Interviewer: The target is the ATP synthase epsilon chain from the Bacteroidota/Chlorobiota group: MEQEKILDVEIVTPQMVIYEGKAQSVSVPGSKSPFQILNNHAPIVSTLDVGLTKIVDESGKLLLFATGSGFTEVHRNKISILVESAFDSAELNSEEIRSELAKAKELFKAQKTAEYEMAVLEIENKLKVAEKARN

The starting design is an 82-residue minibinder: QKDREILEKILEQFRELVEIVEEIKNDDDDDDDDDEYEIDKEDVLELLKFRLRILENYHDLTDEEKEEIQSIYNKAEKIILQ

Predicted starting complex, target first:
Amino acid sequence: MEQEKILDVEIVTPQMVIYEGKAQSVSVPGSKSPFQILNNHAPIVSTLDVGLTKIVDESGKLLLFATGSGFTEVHRNKISILVESAFDSAELNSEEIRSELAKAKELFKAQKTAEYEMAVLEIENKLKVAEKARN
Amino acid sequence: QKDREILEKILEQFRELVEIVEEIKNDDDDDDDDDEYEIDKEDVLELLKFRLRILENYHDLTDEEKEEIQSIYNKAEKIILQ
């Protein structure tokens, strides 16, 4: 029927707003498992792991983001994705990321801290998302 | 007037979080096996802290505004923890 099947979506980091717009659907990397949010989804607050966030925008175009850990809040067709980091796949360069990954792995190998381990995970995620978007 | 706008935004976010908690509790009557929509009081508090961190990063808040925001957070924490 003639329902408005539009979600209001934002992806926000502590530094800046990465995405703000309308979407038909959003998929987020929930801590238990990835899940999809459609129009009239039940209210939810969920933790997010480092992973892939997908937005199908108003025109049906698929947008891919590499997102860090954080939260999603869903209420009344409004979706907030609050994450420590977020990168639009269109801005990712696989060669640059491979270089970044090599450096991060060297740092973690030299000093095994949780911060360096998380950095490796986030950069590995960026590479996965960049490779997925290439196709 | 910036102070009032910031406080109103935080109050709106707080009311939305309370509504989410209440709606999830009401849906818990019949079907309790929907794990993909879990909500945890600690997760709500951490989400609120994350939103406050974002707000503070985006706006140059005065010490007075920070104290007012902290007061609102403390009230929300008491309500959420009950």

How does it sit?

Designer: Two helices lie against the target's strands. Binder I20, L47, F50 and I54 cover a hydrophobic patch including target V12, V45, F71 and L82, while binder E19, R51 and R53 form salt bridges with target R76, E73 and E84, respectively. Nothing is measured in a lab: the structures are computed, and every effect is judged from the predicted interface.

Interviewer: With that as our template, what do the binder mutations D35W, E46M and L47I do?

Designer: Predicted binding is reduced. In the template, E46 and L47 rest on target F71, and D35 grazes target K32. The mutant has no reliable pose, so its contacts cannot explain the loss.

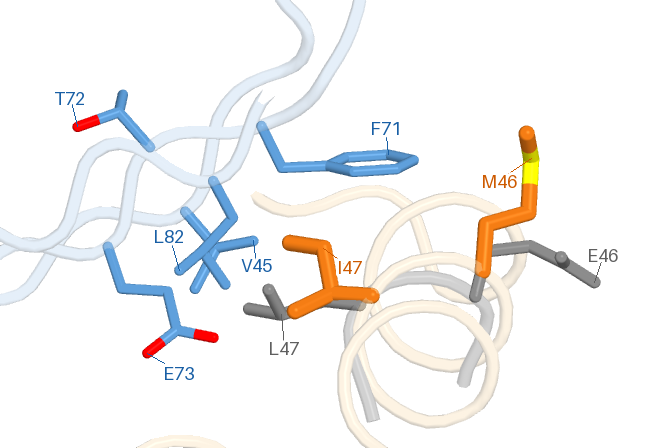
L47I and E46M near target V45 and F71, with old side chains gray, new ones orange and target residues blue. These views use one predicted model apiece and draw its polar contacts as dashes; the discussion ignores those that don't recur across predictions.

Interviewer: And E19R, E38D and I54R?

Designer: The modelled interface deteriorates sharply, and placement becomes uncertain. E38 has no steady contact, but arginine at 19 could repel target R76, and at 54 it could put charge against hydrophobic target V12 and L82.

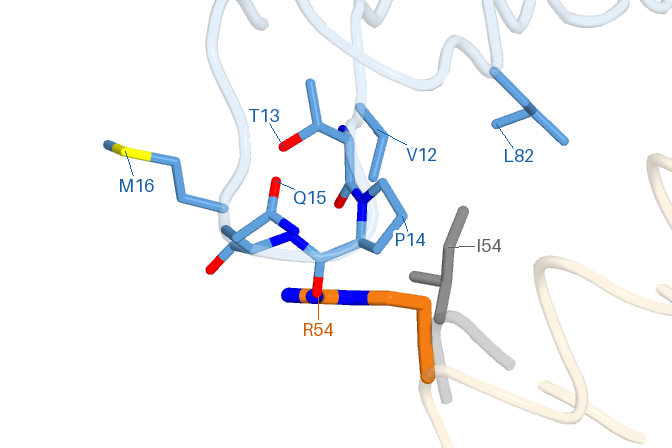
I54R near target V12 and L82, with the mutant laid onto the template's pose.

Interviewer: What about F50L alone?

Designer: It is predicted to weaken binding greatly. The phenylalanine spans target P14, F71, L82, V83 and E84. With leucine, no dependable pose emerges, suggesting that the broad ring anchors the helix.

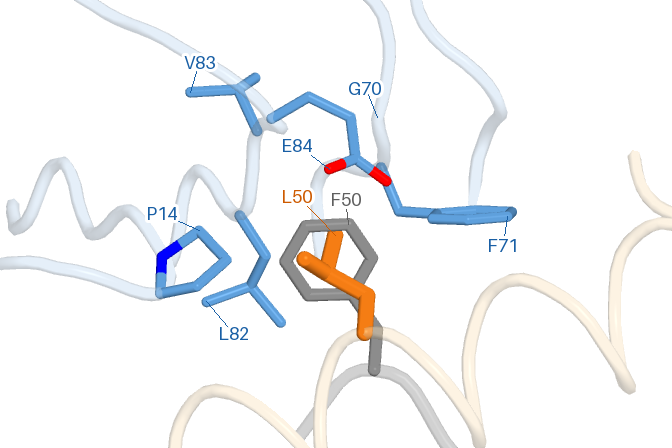
F50L beside target P14, F71 and L82.

Interviewer: E36A with R53N?

Designer: The modelled interaction gets much weaker, with no settled pose. E36 only brushes target I44, whereas R53 pairs with target E84. Losing that salt bridge may matter, though neither mutation is isolated.

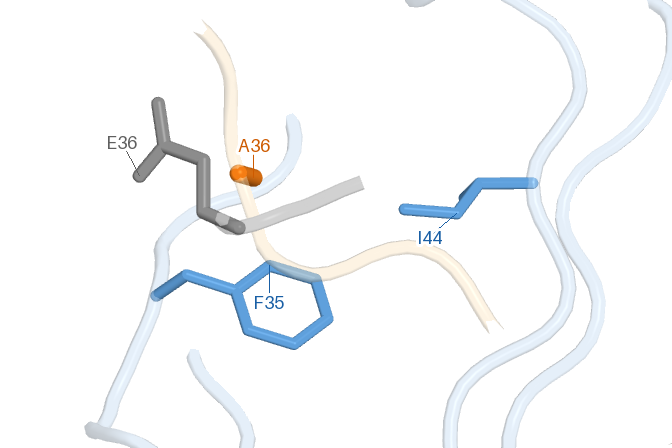
E36A near target F35 and I44.

Interviewer: How about E19Q, L47A and L61I?

Designer: Predicted binding is improved, and this becomes the template. Q19 stays on target H75 but gives up the R76 bridge. A47 keeps only F71 of leucine's target partners, and position 61 remains off the interface. Elsewhere, binder I6 gains target Q15 and M16, and binder K9 pairs with target E10. A smaller residue 47 may let the helices resettle, but the credit belongs to the set.

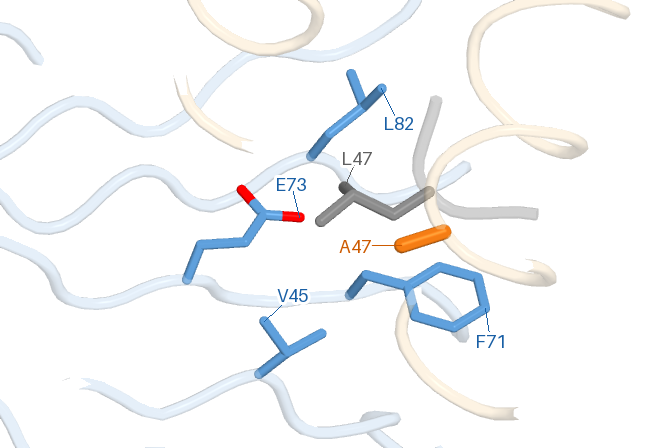
L47A near target V45, F71, E73 and L82.

Interviewer: What does F50W do there?

Designer: It is predicted to diminish binding. Tryptophan keeps phenylalanine's partners and adds target V83, so the contacts offer no clear explanation. Perhaps the larger ring fits less comfortably.

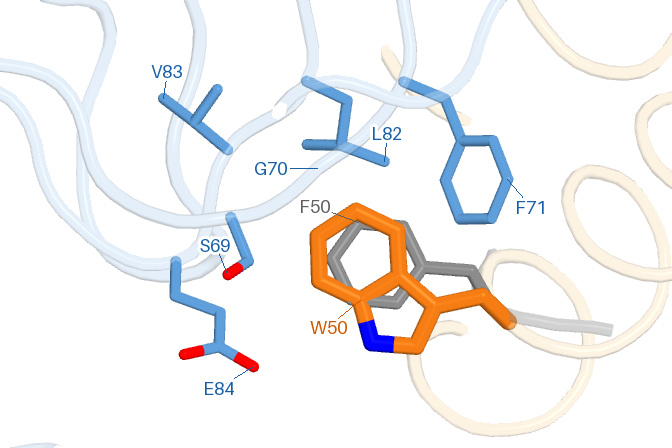
F50W beside target G70, F71, L82 and V83.

Interviewer: And I20M with F50L?

Designer: The modelled interface deteriorates. Methionine still touches target V45 and H75, but L50 retains only target F71, losing G70, L82 and E84. Reduced coverage at 50 is the likelier cause, given F50L's earlier result.

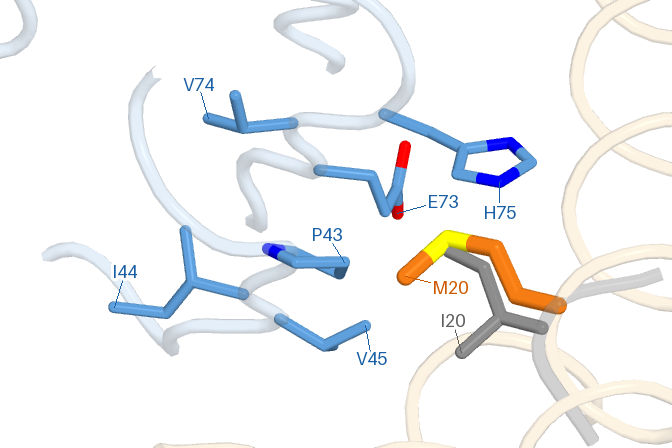
I20M near target V45 and H75.

Interviewer: What happens with L17K?

Designer: Predicted binding is reduced. Lysine gains a salt bridge with target E73 but loses leucine's contact with target V45. The charge pair apparently cannot replace that hydrophobic packing.

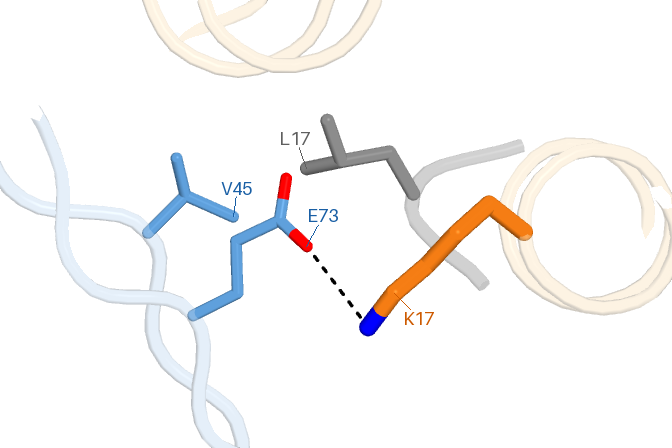
L17K beside target V45 and E73.

Interviewer: I6Y together with E23Q?

Designer: These are predicted to weaken binding substantially. Tyrosine extends beyond target Q15 and M16, hydrogen bonding to the backbone of target T13 and P14. Q23 keeps its hydrogen bond to target H75 but loses the R76 bridge. That loss, or bulk at 6 shifting the helix, could be responsible.

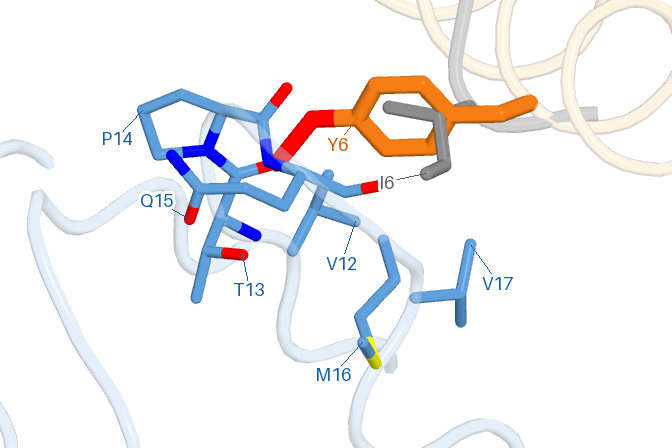
I6Y along target V12 to V17.

Interviewer: What about E5M, Y37F and A47I?

Designer: The modelled interaction gets far weaker. M5 removes a like charge near target E20, F37 stays on target P43, and I47 adds target V45. These look harmless, but binder I10 loses target L82, so a bulkier residue 47 may disturb the seating.

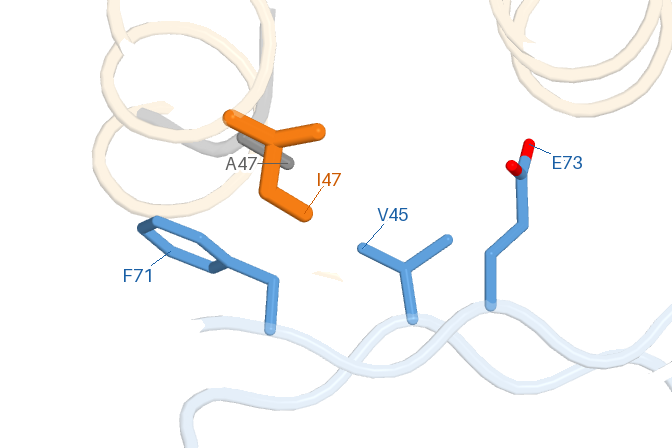
A47I near target V45 and F71.

Interviewer: And E5Q, E12L and L17K?

Designer: Together they are predicted to diminish binding. Q5 and L12 remove like charges near target E20 and E10, but L12 also forfeits a bridge to target K78. K17 again trades target V45 for an E73 bridge, which may be enough to explain it.

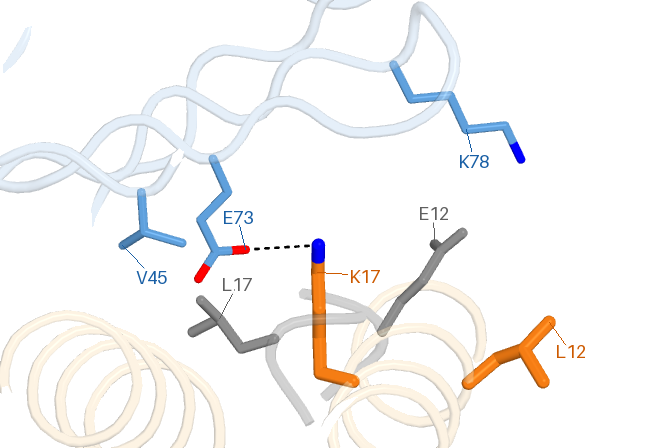
L17K and E12L with target V45, E73 and K78.

Interviewer: How do E16N, R51P and I54A fare?

Designer: The modelled interface deteriorates. N16 loses the hydrogen bond to target H75, P51 loses the bridge to target E73, and A54 no longer reaches target L82. Proline may also distort the helix, so the cause is unresolved.

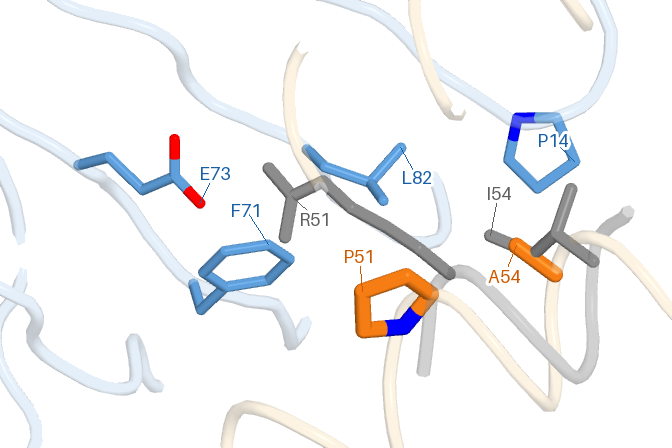
R51P and I54A near target P14, F71, E73 and L82.

Interviewer: What about L17E?

Designer: Predicted binding is reduced. Glutamate loses target V45 and puts negative charge beside target E73. Since either charge does worse than leucine, this position seems to need a hydrophobic side chain.

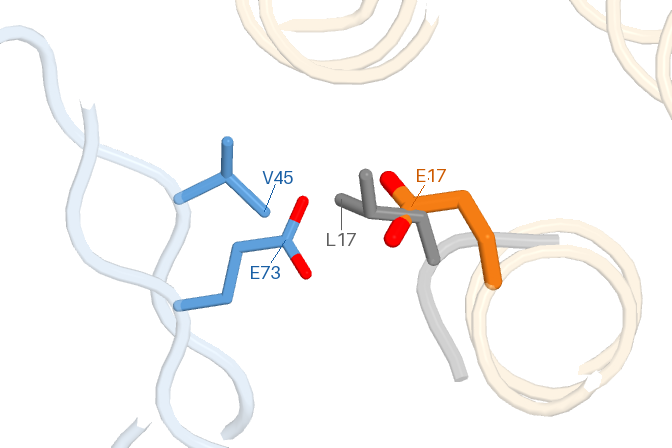
L17E beside target V45 and E73.

Interviewer: And R51S?

Designer: It is predicted to boost binding, giving a new template. Serine abandons the target E73 bridge and only grazes target F71 and L82. Meanwhile binder Q13 gains target E73, and binder L17 gains target F71. Removing the long arginine plausibly makes room for the first helix.

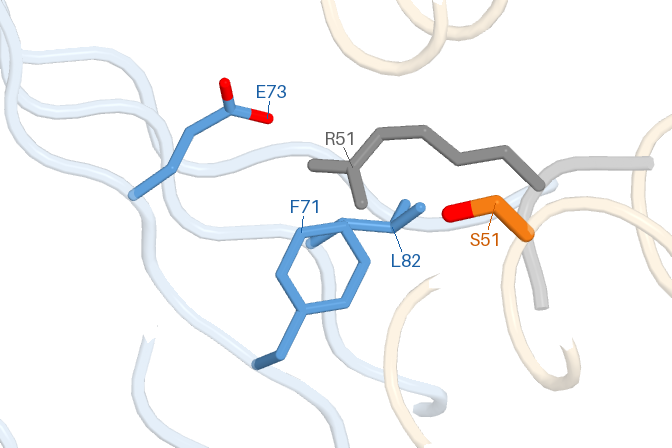
R51S near target F71, E73 and L82.

Interviewer: What does I20L do?

Designer: Predicted binding is essentially unchanged, so isoleucine stays. It packs against target V45, E73 and H75, while leucine lightly touches target P43, V45 and E73. The site seems to tolerate this similar hydrophobic shape.

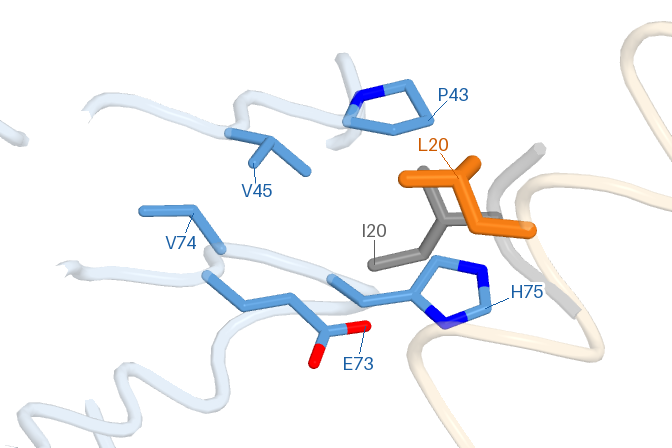
I20L near target P43, V45, E73 and H75.

Interviewer: K9R with Y58F?

Designer: The modelled interaction gets stronger, and both enter the template. R9 keeps lysine's bridges to target E10 and E20, F58 loses the hydrogen bond to target P14's backbone, and binder I6 gains target V17. Arginine's broad charged group may suit the acidic pair, but the contacts cannot assign the gain.

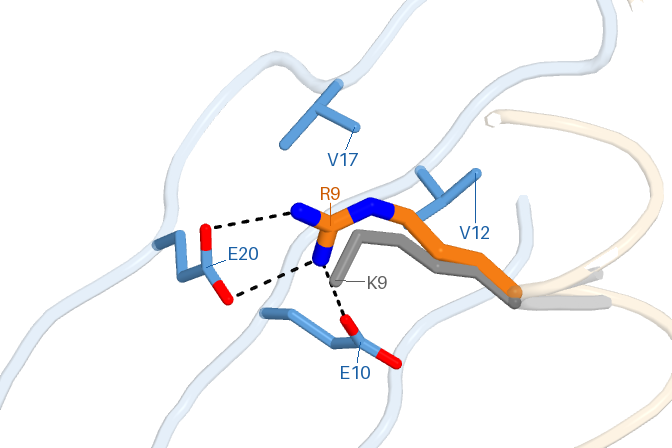
K9R beside target E10, V17 and E20.

Interviewer: How about I6L and Q13R?

Designer: They are predicted to weaken binding. L6 trades target V17 for Q15. R13 bridges target E10 and E73, but approaches positive target K78 and loses glutamine's contacts with target F71 and the S80 backbone. Glutamine may simply fit better, though I6L could contribute.

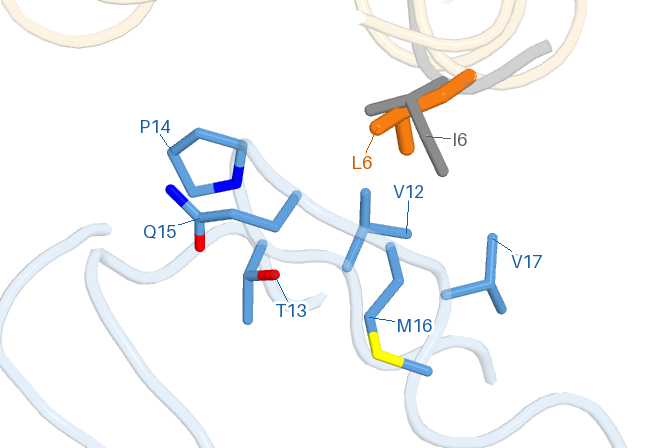
I6L near target P14, Q15, M16 and V17.

Interviewer: And Q13E with I20V?

Designer: The modelled interface deteriorates. E13 brings like charge near target E10 and loses target F71 and E73, while the shorter V20 keeps only target V45. Repulsion and thinner packing are both plausible causes.

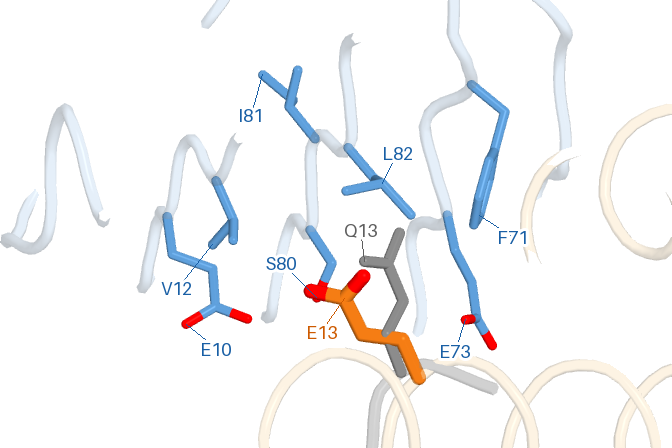
Q13E near target E10, F71, E73 and S80.

Interviewer: Which design comes out best overall?

Designer: The one carrying K9R, E19Q, L47A, R51S, Y58F and L61I. Its modelled interface is confident, and predicted binding is greatly improved over the start. Its sequence is: QKDREILERILEQFRELVQIVEEIKNDDDDDDDDDEYEIDKEDVLEALKFSLRILENFHDITDEEKEEIQSIYNKAEKIILQ

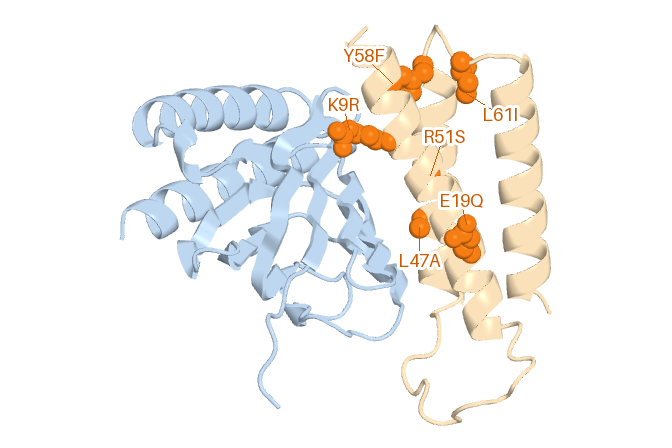
The final complex, with the target pale blue, the binder pale orange and side chains differing from the start as orange spheres.

Interviewer: So what does this target want from a binder?

Designer: The predictions favor hydrophobic cover of target V12, V45, F71 and L82, supplied by binder I10, L17, I20, F50 and I54, with I6 on target P14, M16 and V17. Single mutants support phenylalanine at 50, leucine at 17, isoleucine or leucine at 20, and small serine at 51. Combined mutants suggest alanine at 47 and neutral glutamine at 13.

Around that patch, the favored design pairs binder R9 with target E10 and E20, binder E23 with target R76, and binder R53 with target E84. The predictions argue against charge at 17, resizing F50 and, less certainly, bulk at 47 or trading hydrophobic packing for extra salt bridges.